Interviewer: The target is an SCP domain-containing protein from Betaproteobacteria bacterium HGW-Betaproteobacteria-16.

Target sequence: MKLLSNRRTALFSALAASALLTACGGGGGGGDAAPSSPVLGQNGSVDVNTVAMDAGQTCNIARFPQEMLAHINAVRAAGQNCGGTQMAPAGPLTWNSLITQAAAKHSVDMASNNFYSHTGTDGGGVFDRFAAVGYKHNDAGEILLAGTTKVPTAMNSFLGSPSHCTYLMRPDFKEVGAACVSNGASQFKHYLTVNFGG

Starting minibinder: MKIPEDLSAEKISDNTYAVTYEGNEVVVTSDDGTAEVKSYNEKTKIATVAIKLPNGSEVDFFFALDDDGEIEELAPNI

Modelled complex:
């Protein structure tokens, strides 16, 4: 029996967490170096609203990078119960073009060669694909889905899987990229790869 | 568990099973066993159908509906 868990713990008002500025003229103490955050234009980080992807790498989904990022960040902002583990709200991810290239390579591989696995036909995984595209990272994550071109359906399927849900919610991931490739001759027809970096 | 009345799974031969979901039908193949609707998520409308094999193992199939009401078979979570 599948239980519908109550994933809504409470919708807290979003408090604008203003970074406390060490004011130069205000006489603050020595400023601490902020933790590294993605910087647009460096290491593949990009404003998702400027992204155009080939239709063959989006399963013809309109506004694919924008829709994927919006849904992922909505899930992260809400917090989730991942198979009994409560995951606190997490910060928004930034879209990344290098991560997207790695995800596209894997979706092409799965669709073209009719398989569904984290391991590519070259024996490589997400870390190998990140290295190949030159994305600098401390950690990587990969979640896969095949069979649908509906972003809400894909997100709900990920949330229903504890391991996928956990990857969506990991606070140490800072960036995301995704691609979807279709092949009507393949078993599942549509192959979505979502990769995380941090 | 709230299984919709128009969601069902029926063995149609030794290795084939019909899944009916909102008036549409898909046929899946598996080893000889018994079919059952294992679960249904009311919010996502994702249905899980299990084929229970005589050795006690189980093969799960996952189905969703697209915007046109057609059945989509989803891959297992990995």
């Amino acid at each position: 029996m599948k239980l519908l868990s109550n994933r809504r713990t409470a919708l807290f008002s979003a408090l604008a967490a203003s970074a406390l500025l060490t004011a130069c003229g205000g006489g603050g103490g020595g400023g601490d170096a902020a933790p590294s955050s993605p910087v647009l234009g460096q290491n593949g980080s990009v404003d998702v609203n400027t992204v155009a992807m080939d239709a063959g790498q989006t399963c013809n989904i309109a506004r694919f990078p924008q829709e994927m990022l919006a849904h992922i960040n909505a899930v992260r902002a809400a917090g989730q119960n991942c198979g009994g583990t409560q995951m606190a709200p997490a910060g928004p991810l930034t879209w990344n073009s290098l991560i997207t290239q790695a995800a596209a390579k894997h979706s092409v591989d799965m669709a073209s060669n009719n398989f569904y696995s984290h391991t590519g036909t070259d024996g490589g995984g997400v870390f190998d694909r990140f290295a190949a595209v030159g994305y600098k990272h401390n950690d990587a994550g990969e979640i896969l889905l095949a069979g649908t071109t509906k972003v809400p359906t894909a997100m709900n399927s990920f949330l229903g899987s504890p391991s996928h849900c956990t990857y969506l919610m990991r606070p140490d991931f800072k960036e995301v990229g995704a691609a979807c490739v279709s092949n009507g001759a393949s078993q599942f027809k549509h192959y979505l790869t979502v990769n995380f970096g941090g | 568990m709230k299984i919709p009345e128009d969601l069902s799974a029926e063995k149609i031969s030794d290795n084939t099973y019909a899944v009916t979901y909102e008036g549409n039908e898909v046929v899946v193949t598996s080893d000889d066993g018994t079919a059952e609707v294992k679960s249904y998520n009311e919010k996502t409308k994702i249905a899980t159908v299990a084929i229970k094999l005589p050795n006690g193992s189980e093969v799960d199939f996952f189905f969703a509906l697209d915007d046109d009401g057609e059945i989509e078979e989803l891959a297992p979570n990995i």

Designer: All structures and binding effects here are computed predictions, not laboratory measurements.

Interviewer: The first candidate swaps E72->Q in the binder. What happens?

Designer: It underperforms in silico. In the starting design, our reference, E72 sits on a strand, touching and hydrogen-bonding to the target's T148. Glutamine keeps the shape but drops the charge, and the binder can no longer be placed reliably. With the target's K150 nearby, the negative charge may matter.

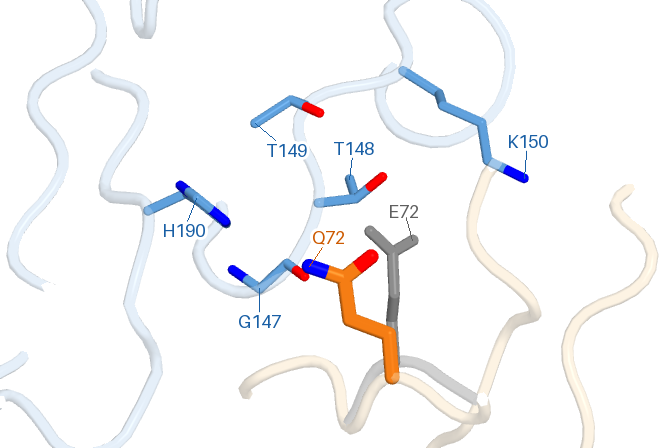
E72->Q laid onto the earlier pose near T148 and K150, with the old side chain gray, the new one orange and target residues blue. The close-ups each come from a single predicted structure, whose polar contacts are dashed; the description keeps to bonds found in a majority of the models.

Interviewer: What about A64->G, on another binder strand?

Designer: Computed binding goes down, and the pose becomes uncertain. A64 only grazes the target's T153, so contacts explain little. Glycine may loosen the strand.

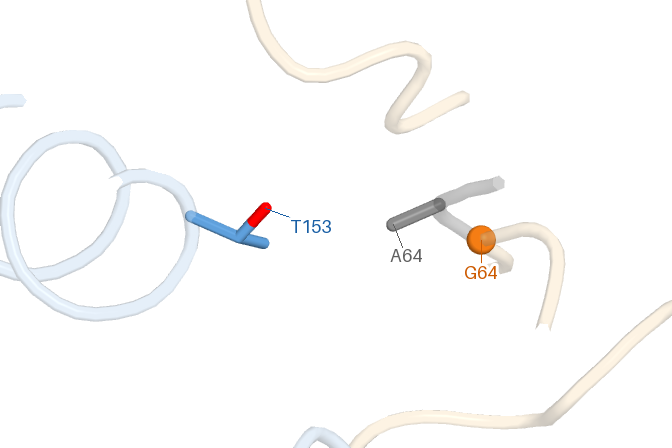
A64->G beside the target's T153.

Interviewer: And P76->F, in the binder's C-terminal tail?

Designer: That swap is predicted to be damaging. P76 rests against the target's Y116 and hydrogen-bonds to it through the backbone. Phenylalanine yields no dependable pose, perhaps because the tail needs proline's stiffness or lacks room for a larger ring.

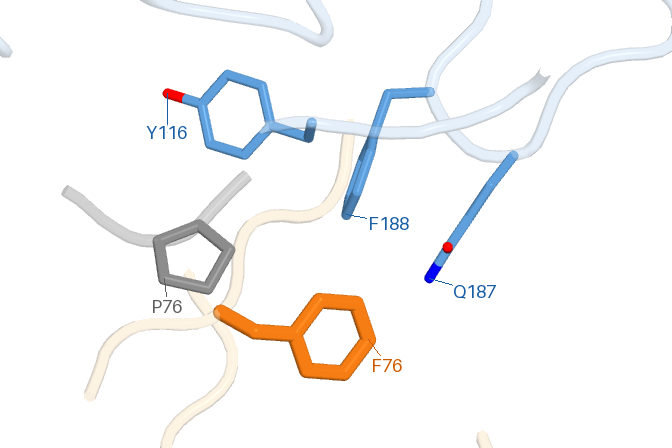
P76->F laid onto the earlier pose near the target's Y116 and F188.

Interviewer: How do L74->V and A75->V fare together?

Designer: The modelled interface deteriorates, leaving the placement unclear. In the reference, L74 lies against the target's G147 and T148. A75 nestles among Y116, A146 and F188, with a backbone-to-backbone hydrogen bond to A146. Valine branches close to the backbone and might disturb that fit, but neither swap can be singled out.

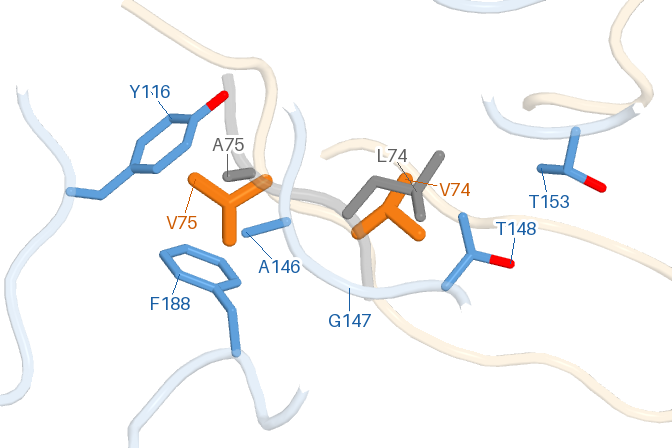
L74->V and A75->V laid onto the earlier pose near the target's Y116, A146, G147, T148 and F188.

Interviewer: What does A75->Y do alone?

Designer: It underperforms in silico, with no settled pose. Tyrosine could in principle stack with the target's Y116 or F188, but I infer that the space is too tight, since the binder's backbone has to come close to reach A146.

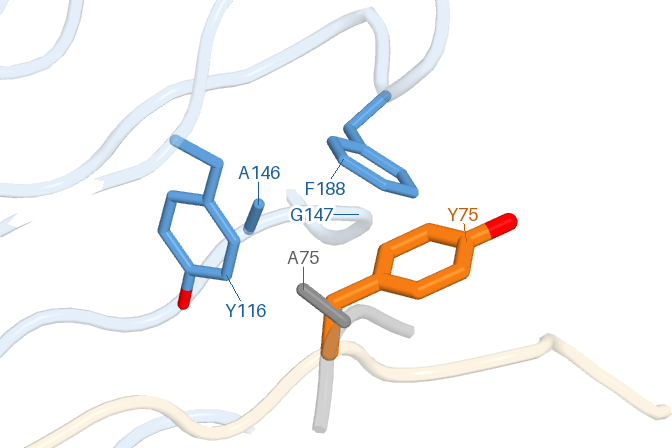
A75->Y among the target's Y116, A146 and F188.

Interviewer: Next comes E72->N with A75->K.

Designer: Computed binding falls sharply, and no trustworthy pose emerges. Asparagine shortens and neutralizes the side chain that bonds to the target's T148, while lysine brings length and charge to alanine's snug site. Either could be responsible.

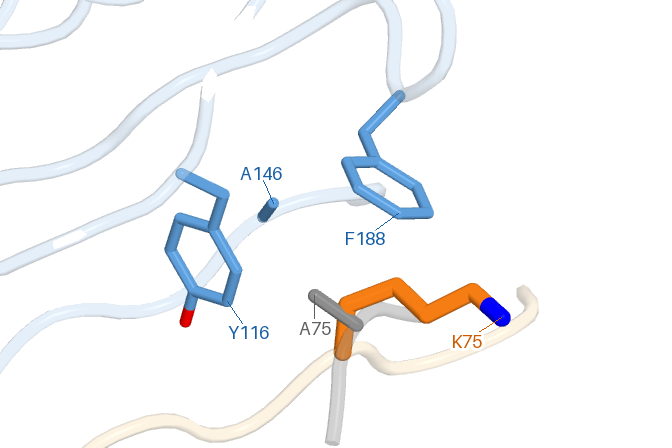
The A75->K swap of this pair, near the target's Y116, A146 and F188.

Interviewer: And E73->Q, on the binder strand just before the tail?

Designer: The modelled interface improves greatly, and this becomes the reference. Both side chains lean on the target's F188, but the pose shifts. The binder's D66 and E70 gain salt bridges to the target's K150. Meanwhile, the backbone hydrogen bonds from binder L65 to K150 and from P76 to Y116 disappear, as does N77's contact with target S161. The gain may come from this repositioning, since the F188 contact alone doesn't explain it.

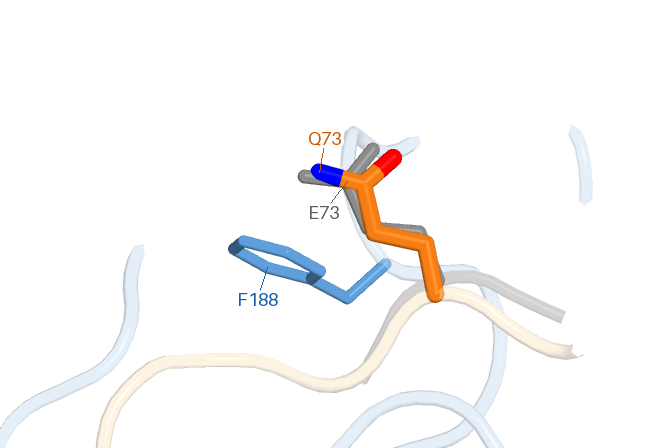
E73->Q beside the target's F188.

Interviewer: With Q73 in place, what does L74->F do?

Designer: It is predicted to be severely damaging. Leucine fits against the target's G147 and T148, whereas phenylalanine leaves the binder without a convincing pose. The site may need leucine's particular shape, which a rigid ring cannot mimic.

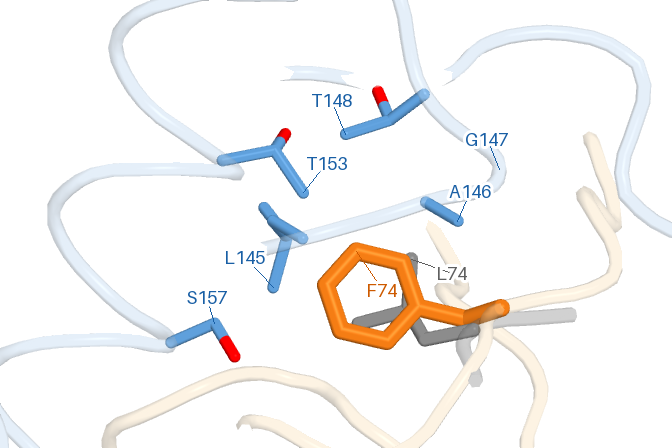
L74->F near the target's G147 and T148.

Interviewer: What about N41->D, on a strand earlier in the binder?

Designer: This candidate outperforms in silico and takes over as the reference. Neither residue keeps steady contact with the target, so the contacts offer no explanation.

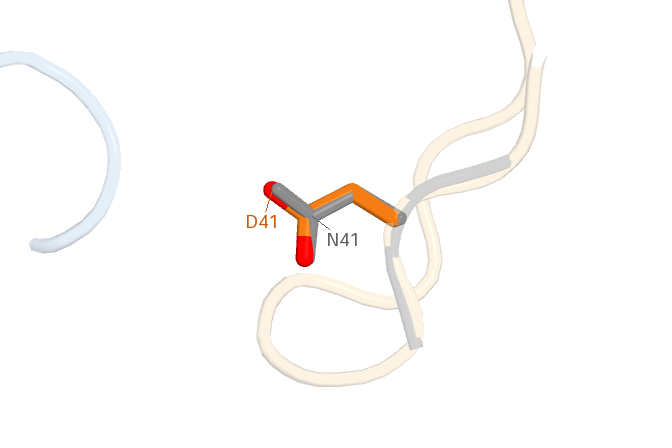
N41->D, with the old binder laid onto the new pose and no target residue close enough to draw.

Interviewer: And I78->H, at the binder's very end?

Designer: Computed binding drops steeply. I78 lies against the target's Y116, S117 and H118, and its backbone hydrogen-bonds to H164. Histidine holds none of these contacts steadily. This patch seems to suit a sizeable hydrophobic side chain better than a polar ring.

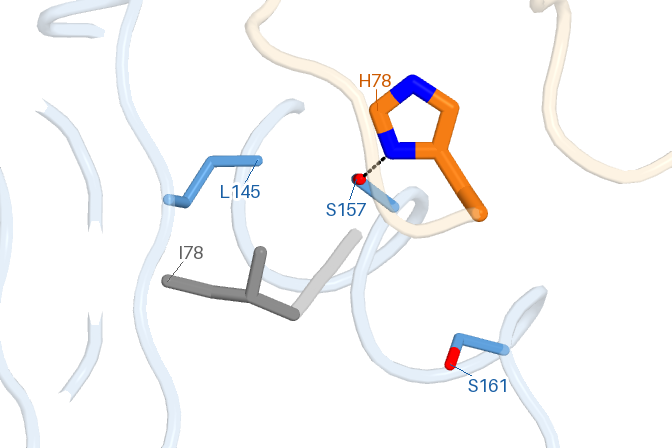
I78->H, with the old binder laid onto the new pose, near the target's L145, S157 and S161.

Interviewer: How about T44->S with N77->D, both in binder loops?

Designer: The pair is predicted to be advantageous, and both swaps enter the reference. N77 simply touches the target's H164, whereas D77 hydrogen-bonds to S161 and H164, a job that suits a carboxylate. T44 brushes the target's N156 and G160, and S44 also brushes S157.

The pose shifts too. The binder's K43 now hydrogen-bonds to the backbone of target N81 and rests on L159, while P76 meets F188. D77's bonds are a plausible cause of the gain, but neither swap appears alone.

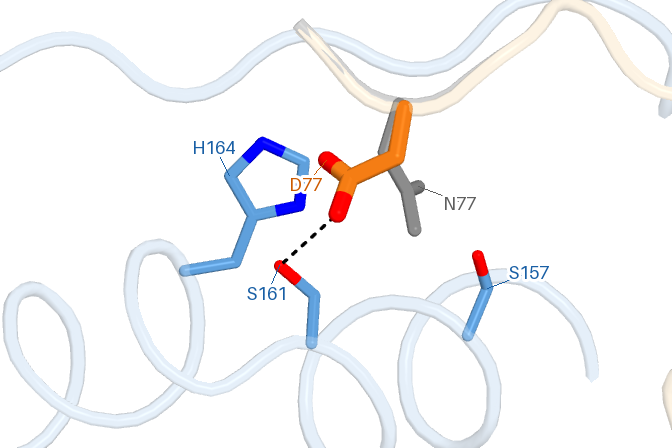
The N77->D swap of this pair, near the target's S161 and H164.

Interviewer: What follows from A64->R with E70->P?

Designer: The modelled interface deteriorates badly, and the placement becomes unreliable. In the reference, A64 skims the target's T153, and E70 only lightly touches K2 and K150. Arginine could crowd the site or repel K150, and proline could disrupt its own strand. Their effects can't be separated.

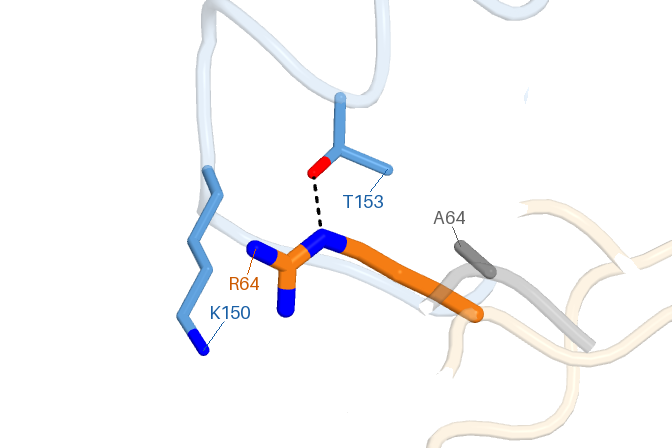
The A64->R swap of this pair, near the target's K150 and T153.

Interviewer: And the charge reversal E72->K?

Designer: It underperforms in silico by a wide margin. E72 hydrogen-bonds to the target's T148 and lies against both T148 and K150, while lysine merely grazes G147. In the shifted pose, binder D66 hydrogen-bonds to target T153 and D68 forms a salt bridge with K150, without making up the loss. Together with the glutamine result, this suggests that position 72 needs negative charge.

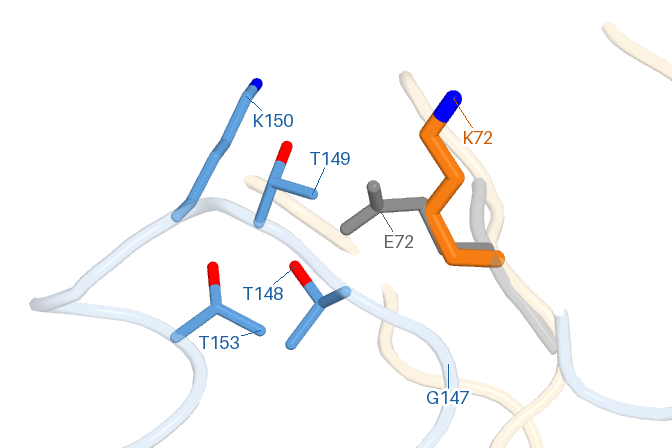
E72->K near the target's G147, T148 and K150.

Interviewer: What if Q73->E restores the original residue?

Designer: The swap is predicted to be tolerated, with little change, so the reference keeps Q73. Either residue rests on the target's F188. Glutamine's earlier advantage apparently depends on the surrounding sequence, which now includes D41, S44 and D77.

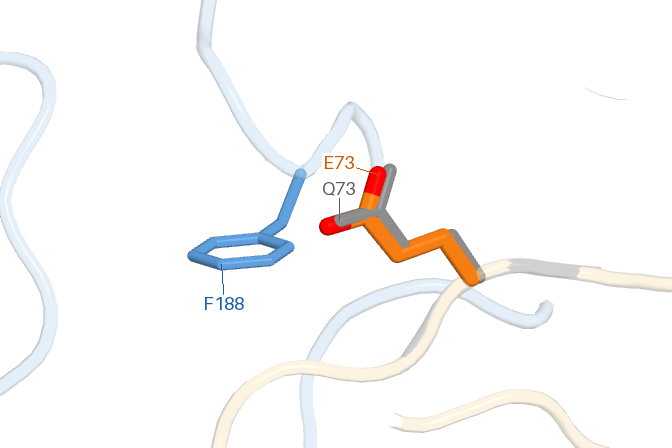
Q73->E beside the target's F188.

Interviewer: And I78->A?

Designer: Computed binding goes down. Alanine still reaches the target's Y116 but loses S117, H118 and the backbone hydrogen bond to H164. The binder's A75 also stops nestling against A146, which suggests that isoleucine's bulk helps seat the whole tail.

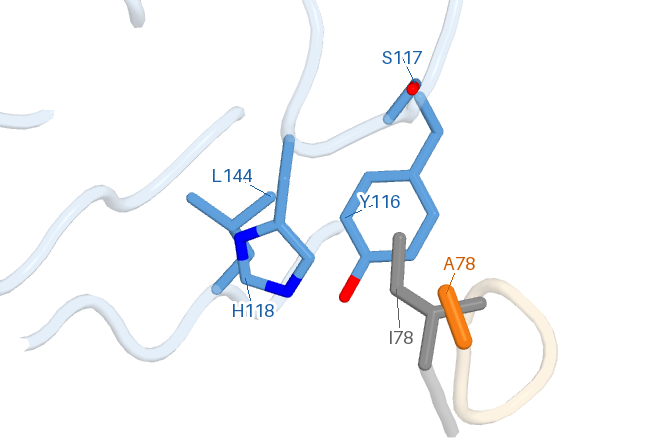
I78->A near the target's Y116, S117 and H118.

Interviewer: Which design is best overall?

Designer: The one carrying E73->Q, N41->D, T44->S and N77->D. It far outperforms the start in silico, and its interface is predicted with confidence.

Final sequence: MKIPEDLSAEKISDNTYAVTYEGNEVVVTSDDGTAEVKSYDEKSKIATVAIKLPNGSEVDFFFALDDDGEIEQLAPDI

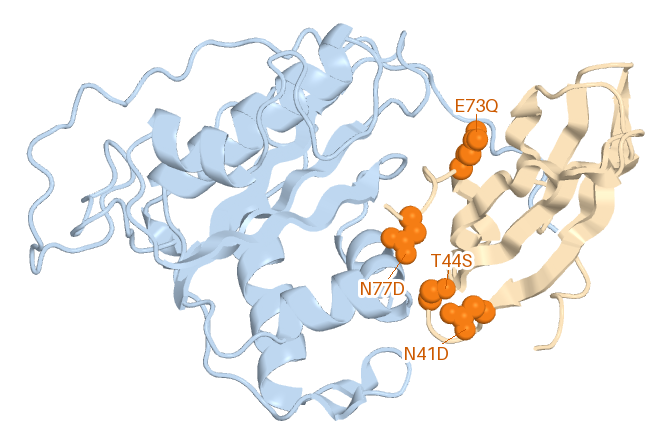
The final complex, with the target pale blue, the binder pale orange and side chains that differ from the start as orange spheres.

Interviewer: So what does this target want from a binder?

Designer: The predictions favor an interface carried mainly by binder positions 72 to 78. They favor glutamate at 72 for the target's T148 and K150, leucine at 74 against G147 and T148, and a small alanine at 75, whose backbone pairs with A146. Proline at 76 and either glutamine or glutamate at 73 meet F188. Aspartate at 77, seen only alongside S44, bonds to S161 and H164, and isoleucine at 78 covers Y116 through H118. In support, binder D66 pairs with target K150, K43 reaches N81 and L159, and I46 touches S157.

The predictions argue against removing or reversing the charge at 72, putting large aromatics at 74 through 76, replacing I78 with a small or polar residue, and placing glycine at 64.